Q: The target is a CYTH domain-containing protein from a Bacillota bacterium, and the binder is a 65-residue minibinder.

Target sequence: MKFEKEITVEVSCNIEELLKILKENAFELKEVYDVNDIYMIDKKYKSIEDKLELLKHTILIRDIIEENKETKQITYKYKEYDENGNITKQGKTNCKINSIEEAVNLFNALDYEKLININDHLLVYANKDDEFVIECVNNKHIYIEIEDKCNYIDKCYKSDEEMKDAINKYNLPLKQNNYYAKKALDELNEI

Starting binder: MSLVEKRVREDYPAAMAVYDEHKGELRPEDHQQFFNDVHKFVKLGMSDEDAARDFIEFMRAKYAQ

In silico complex, binder last:
Amino acid sequence: MKFEKEITVEVSCNIEELLKILKENAFELKEVYDVNDIYMIDKKYKSIEDKLELLKHTILIRDIIEENKETKQITYKYKEYDENGNITKQGKTNCKINSIEEAVNLFNALDYEKLININDHLLVYANKDDEFVIECVNNKHIYIEIEDKCNYIDKCYKSDEEMKDAINKYNLPLKQNNYYAKKALDELNEI
Amino acid sequence: MSLVEKRVREDYPAAMAVYDEHKGELRPEDHQQFFNDVHKFVKLGMSDEDAARDFIEFMRAKYAQ
């Protein structure tokens, strides 16, 4: 059985302090890239008051910037449910595009509008035991993300508790005791 | 075998079907990047098949330079 889980927690220190702690614990930088997202929403859903529910109706226009490559795409995720609330069908549709601006113009013409922007600077760090994704969002929030399957070390976290233990092992200064931070929700709450 | 190659082979059968069909087009030094890119772009929202096909198209363009 394939087990996919992740946790995300905001840190209370600045990036220089965080990286100092990681380096003191033998973490090394493995990868750096940017992901810049525009969340577009169909105007008919704009009146939804529950912000988490509102975010479920968004489409992402995504700009992925690597050292030698830039990839621009539109991503739509969908889920279908039965009468008991179980997922019966789900998937992703991804379409490469040439222009972020033209994609925004297309969706505006379809009565979509921008909801939030997320500019995410990602730093992947790993040591012998653990692998973290450091995310600097909109130049003000710093998150640590752990996925159950590591890319740069031979590690598979077996549970949420194992991922939380990995973060706590290094005494990182956490902003709050919430390991399920939602970056887009945090940004939406600030507007 | 690298860690990421092992995981892609285990978790992404559609990507591996693309790899097996097109690996003869790749220079020896570029095979590892296939696995890195599939893993990364699946996390970023692509299906594993699309991430694999996108890599092949990118490399074709690169080799044509």

How does the starting design sit?

A: All structures and outcomes here come from computation, not measurement. The binder's third helix lies across the target's strands, with Phe41 and Leu44 against target Ile64, and Lys40 and Lys43 beside glutamates. Its first helix meets the target loop around Lys149, and its fourth reaches target Lys69 and Lys96. Each round alters the template, the best design so far.

Q: The first round changes binder Asp54 to Glu. The aspartate forms salt bridges with target Lys69 and Lys96. Is the result a worse binder?

A: Yes, it is predicted to bind worse, with no reliable placement on the target. The charge is the same, so the extra length may fit poorly between the lysines.

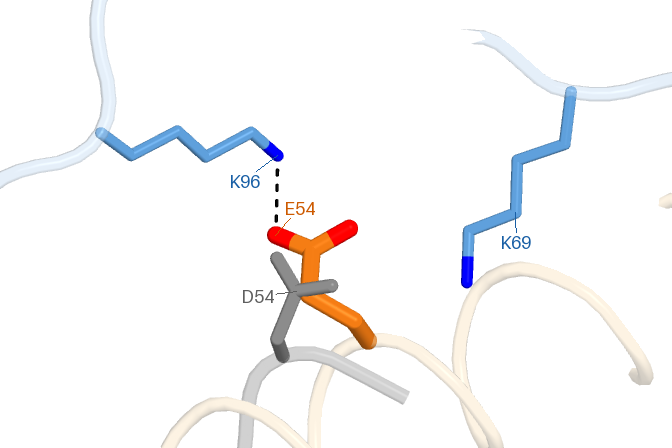
Asp54 to Glu near target Lys69 and Lys96, with the old side chain gray, the new one orange and target residues blue. Throughout, dashed lines are the polar contacts of just the one model drawn; only those that persist from model to model count as bonds in the text.

Q: Next is Leu3 to Ala, in the first helix, where the leucine rests on target Ile153 and Asp154. Does the binder attach better?

A: Yes, far better in the prediction, and this becomes the template. Ala3 touches target Lys149. Binder Arg7 gains salt bridges to Glu4 and Asp148, and binder Asn36 meets Asn151, although Asp11 loses its bridge. Less bulk probably lets the helix settle differently against the loop.

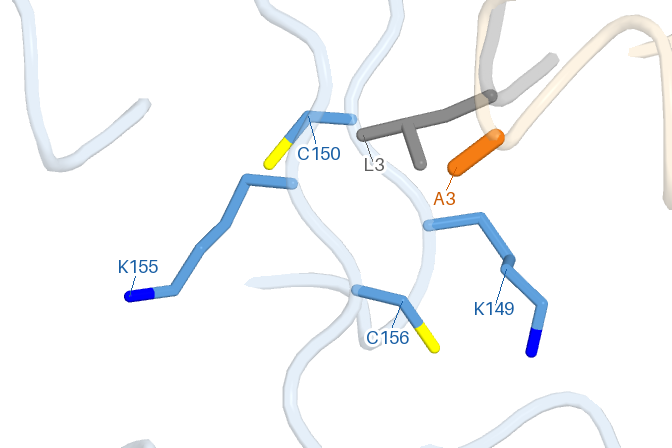
Leu3 to Ala near target Lys149 and Cys150, with the old binder laid onto the new pose.

Q: Now Asn36 goes to Leu and Phe41 to His. Asn36 touches target Asn151, while Phe41 lies against Ile64, Glu66 and Thr71. What is the net effect?

A: A predicted gain, and both changes carry forward. Leu36 contacts target Asn151 and Tyr152, and His41 hydrogen-bonds to Glu66. Binder Glu10 also pairs with Lys149. Leucine suits an aromatic neighbour and histidine an acidic one, but either change could be responsible.

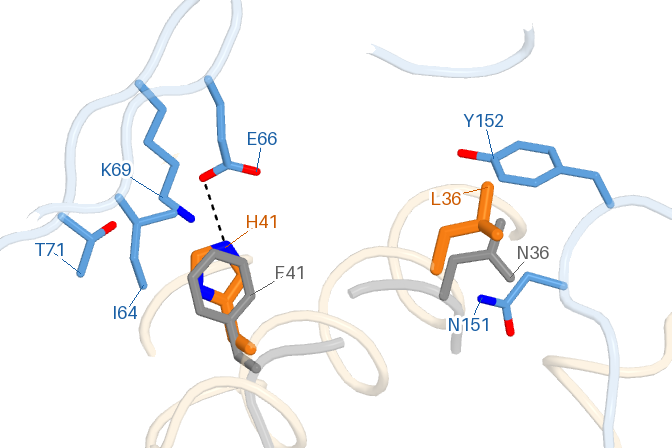
Asn36 to Leu and Phe41 to His, with target Glu66, Asn151 and Tyr152.

Q: Binder Asp11 now only grazes target Lys149. Is Asp11 to Leu a help, a hindrance or neither?

A: A predicted hindrance. Leu11 leans on target Glu4 and Lys149, while binder Arg7 loses its bridges to Glu147 and Asp148. A greasy side chain may be awkward among these charges.

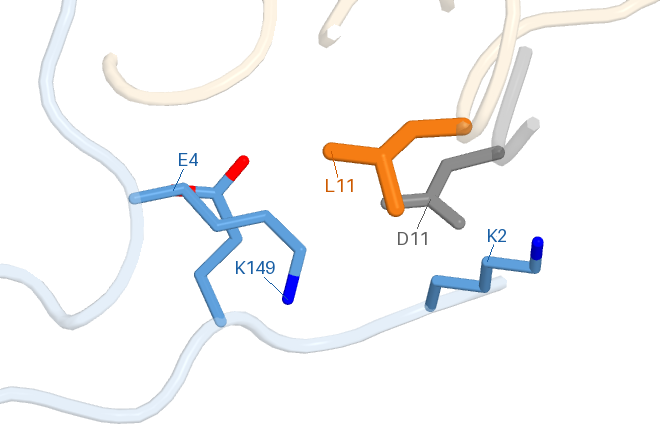
Asp11 to Leu beside target Glu4 and Lys149.

Q: Take Lys43 to Asn with Gly45 to Glu. Lys43 pairs with target Glu6, Glu145 and Glu147. Gly45, in the loop after the third helix, brushes Arg62, Gln73, Thr75, Lys92 and Asn94. Is this variant worse?

A: Yes, its computed binding is weaker. Asn43 manages just a hydrogen bond to target Glu147, while Glu45 bridges to Lys77 and Lys92. The new charge pairs bring no overall benefit, and neither change can be blamed alone.

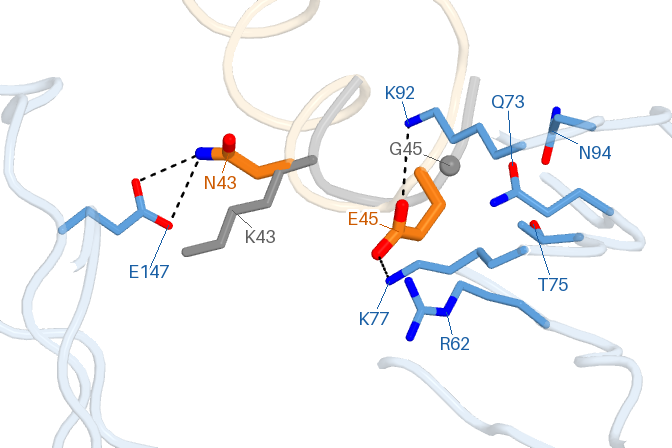
Lys43 to Asn and Gly45 to Glu, with target Lys77, Lys92 and Glu147.

Q: Binder Leu44 nestles against target Val35 and Ile64, its backbone hydrogen-bonding to Arg62 and Gln73. Does Leu44 to Ile improve attachment?

A: No, predicted attachment is far poorer, and no convincing arrangement emerges. Isoleucine branches right beside the backbone, which may spoil the fit at the helix's end.

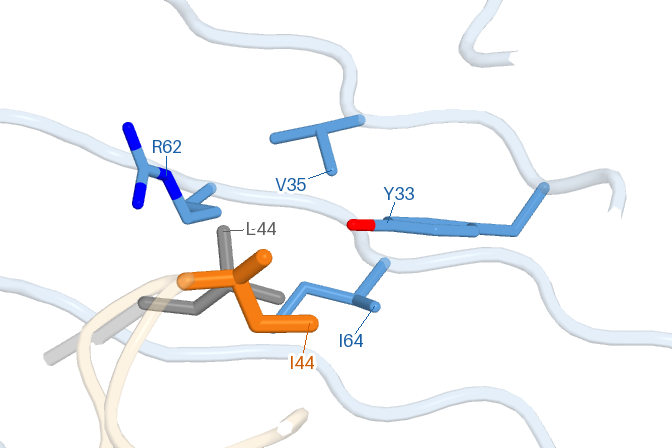
Leu44 to Ile near target Val35, Arg62 and Ile64.

Q: This round pairs Leu36 to Ile with Lys40 to Ala. Leu36 contacts target Asn151 and Tyr152; Lys40 lies on Tyr33 and bridges to Glu31 and Glu66. What is the net result?

A: A large predicted loss, leaving the binder's position uncertain. Alanine cannot make those salt bridges, and isoleucine is less suited to a helix than leucine, so both may contribute.

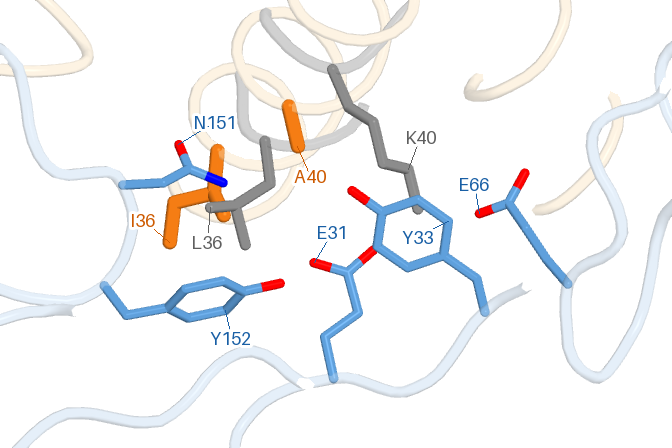
Leu36 to Ile and Lys40 to Ala, with target Glu31, Tyr33, Glu66 and Tyr152.

Q: What is the verdict on Lys43 to Arg, again at the lysine facing three target glutamates?

A: It is expected to hinder binding. Arg43 bridges to target Glu4 and Glu147 but not Glu6 or Glu145, and binder Arg7 loses two bridges. The larger charged group may disturb its neighbours.

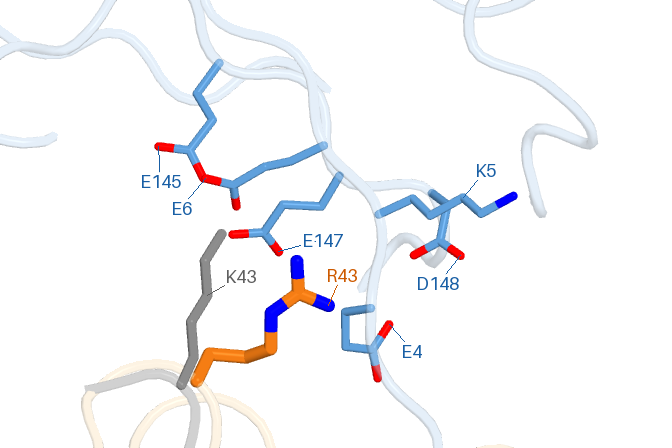
Lys43 to Arg among target Glu4, Glu6, Glu145 and Glu147.

Q: Back at Asp11, with its glancing contact to target Lys149, does Asp11 to Ser make a worse binder?

A: No, predicted binding is about the same, and the template stays. Ser11 has no lasting target contact, and binder Glu10 loses its bridge to Lys149. A small polar residue seems sufficient here.

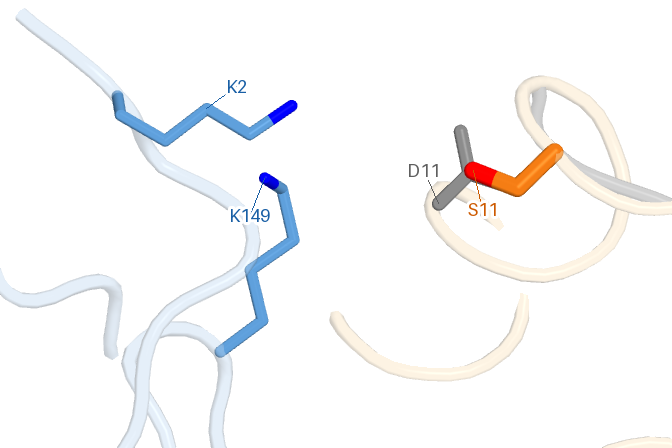
Asp11 to Ser near target Lys2 and Lys149.

Q: Now come Gly45 to His and Met46 to Tyr. Gly45 skims the target's strands; Met46 rests on target Lys96, with a backbone hydrogen bond to Lys92. Does the binder hold on better?

A: No, far less well in the prediction, with no dependable docking. Two rings may overcrowd this loop, or it may need glycine's flexibility.

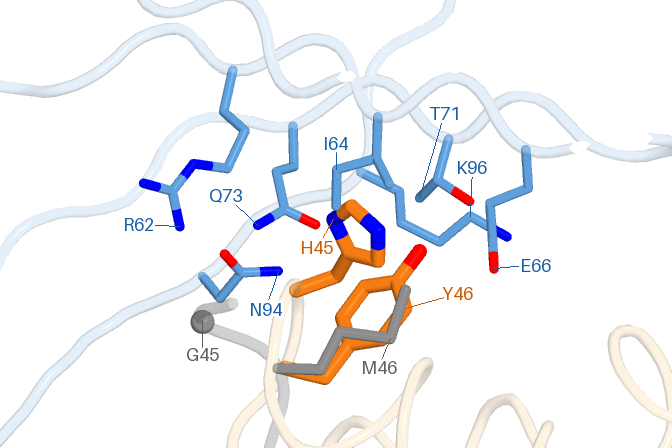
Gly45 to His and Met46 to Tyr, laid onto the earlier pose, with target Arg62, Gln73, Asn94 and Lys96.

Q: Consider Glu10 to Asp with Leu44 to Gln. Glu10 pairs with target Lys149, and Leu44 sits on Val35 and Ile64. What is the overall effect?

A: A net loss in modelled binding. The shorter Asp10 hardly reaches Lys149. Gln44 retains leucine's contacts and adds a hydrogen bond to target Arg62, but puts a polar group on a hydrophobic patch. Either could explain the loss.

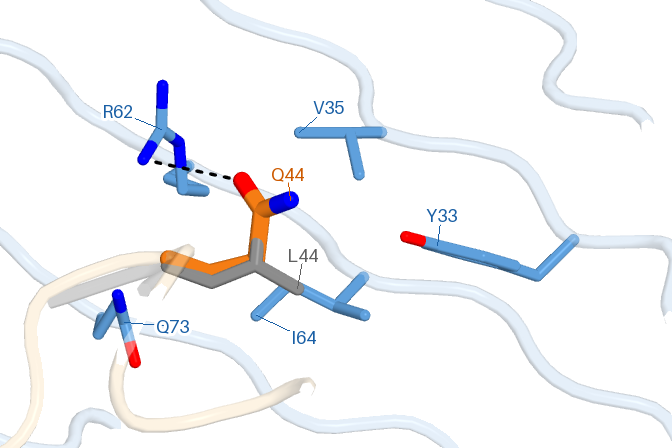
Leu44 to Gln beside target Val35, Arg62 and Ile64.

Q: Binder Arg7 bridges to target Glu147 and Asp148 and hydrogen-bonds to the backbone of Lys149. Does Arg7 to Asn help or hinder?

A: It is predicted to help, giving a new template. Asn7 lies against target Lys149 and hydrogen-bonds to the backbone of Cys150, while binder His39 gains contact with Asn151. A compact, neutral side chain may suit this loop better. Evidently Arg7's bridges are dispensable, so their loss is a doubtful explanation for earlier setbacks.

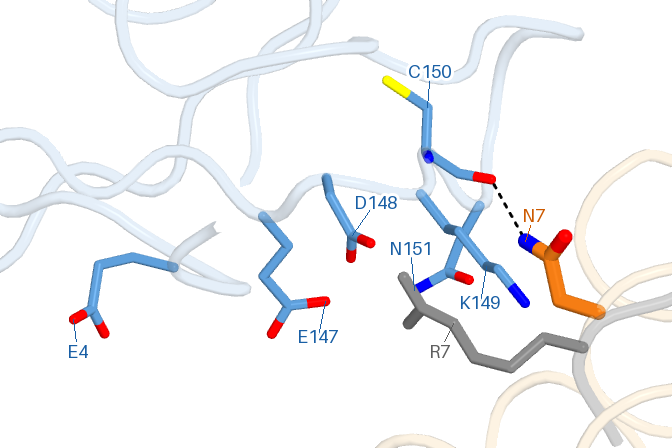
Arg7 to Asn beside target Lys149, Cys150 and Asn151.

Q: Lys43 now bridges to target Glu145 and Glu147. Is binding worse after Lys43 to Glu?

A: No, it is computed to be about the same, so lysine stays. Glu43 sits close to the like charges of target Glu6 and Glu147. The contacts don't explain this tolerance, but positive charge seems inessential here.

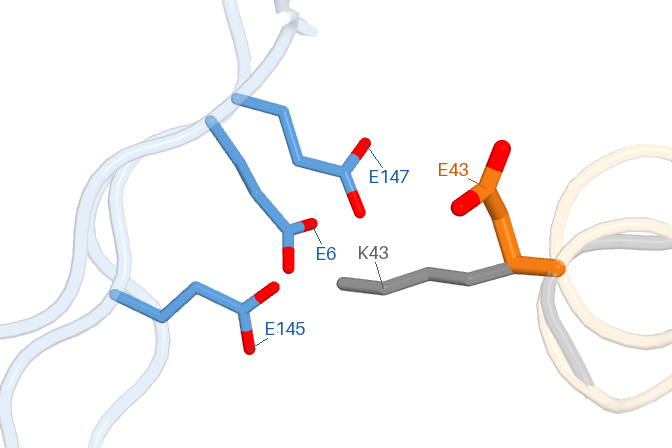
Lys43 to Glu near target Glu6, Glu145 and Glu147.

Q: Leu44 to Ile returns on the newer template, where leucine still contacts target Val35, Ile64, Arg62 and Gln73. Is attachment better?

A: No, again predicted to be far worse. Ile44 touches Val35 and Ile64 but lacks the backbone bond to Gln73. Binder His41 loses contact with Ile64, and Met46 with Lys96. The altered branching apparently unsettles the neighbouring residues too.

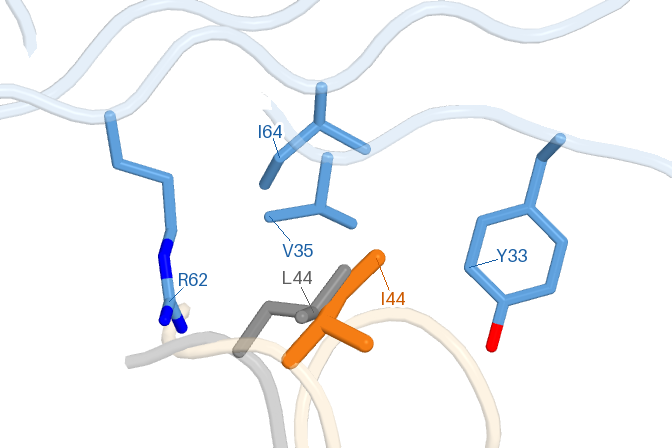
Leu44 to Ile on the newer template, with target Tyr33, Val35, Arg62 and Ile64.

Q: Then Asp11 goes to Lys and His41 to Ile. In this template Asp11 pairs with target Lys149, while His41 touches Ile64 and hydrogen-bonds to Glu66. What is the net effect?

A: A large loss in predicted binding. Lys11 finds no stable partner, and Ile41 keeps Ile64 but cannot bond to Glu66. That missing bond or repulsion from Lys149 could matter; this round cannot separate them.

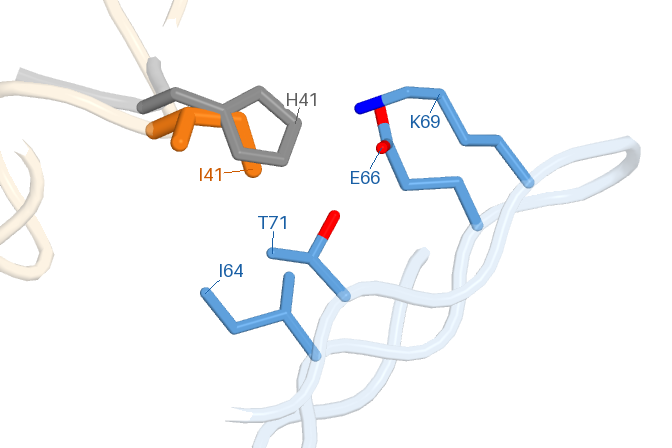
His41 to Ile near target Ile64 and Glu66.

Q: Which design is best overall?

A: The one carrying Leu3 to Ala, Arg7 to Asn, Asn36 to Leu and Phe41 to His. It is predicted to bind far better than the start, with a confidently modelled interface.

Final binder: MSAVEKNVREDYPAAMAVYDEHKGELRPEDHQQFFLDVHKHVKLGMSDEDAARDFIEFMRAKYAQ

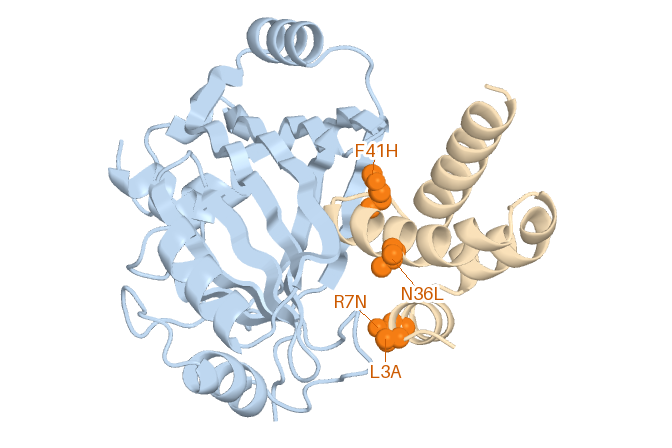
The final complex, with the target pale blue, the binder pale orange and side chains differing from the start as orange spheres.

Q: What does this target want from a binder?

A: The predictions favor leucine at binder position 44, against target Val35 and Ile64, and aspartate at 54, between Lys69 and Lys96. Along the Lys149 loop they favor compact residues: alanine at 3 and asparagine at 7, with aspartate or serine at 11.

Support for the rest comes from paired changes: Leu36 against target Tyr152, Lys40 pairing with Glu31 and Glu66, His41 bonding to Glu66, Glu10 reaching Lys149, and the Gly45–Met46 loop left intact. Position 43 accepts lysine or glutamate.

The predictions argue against isoleucine at 44, leucine at 11, two bulky rings at 45 and 46, and even the charge-preserving swaps to glutamate at 54 or arginine at 43. Fit appears to matter more than adding salt bridges.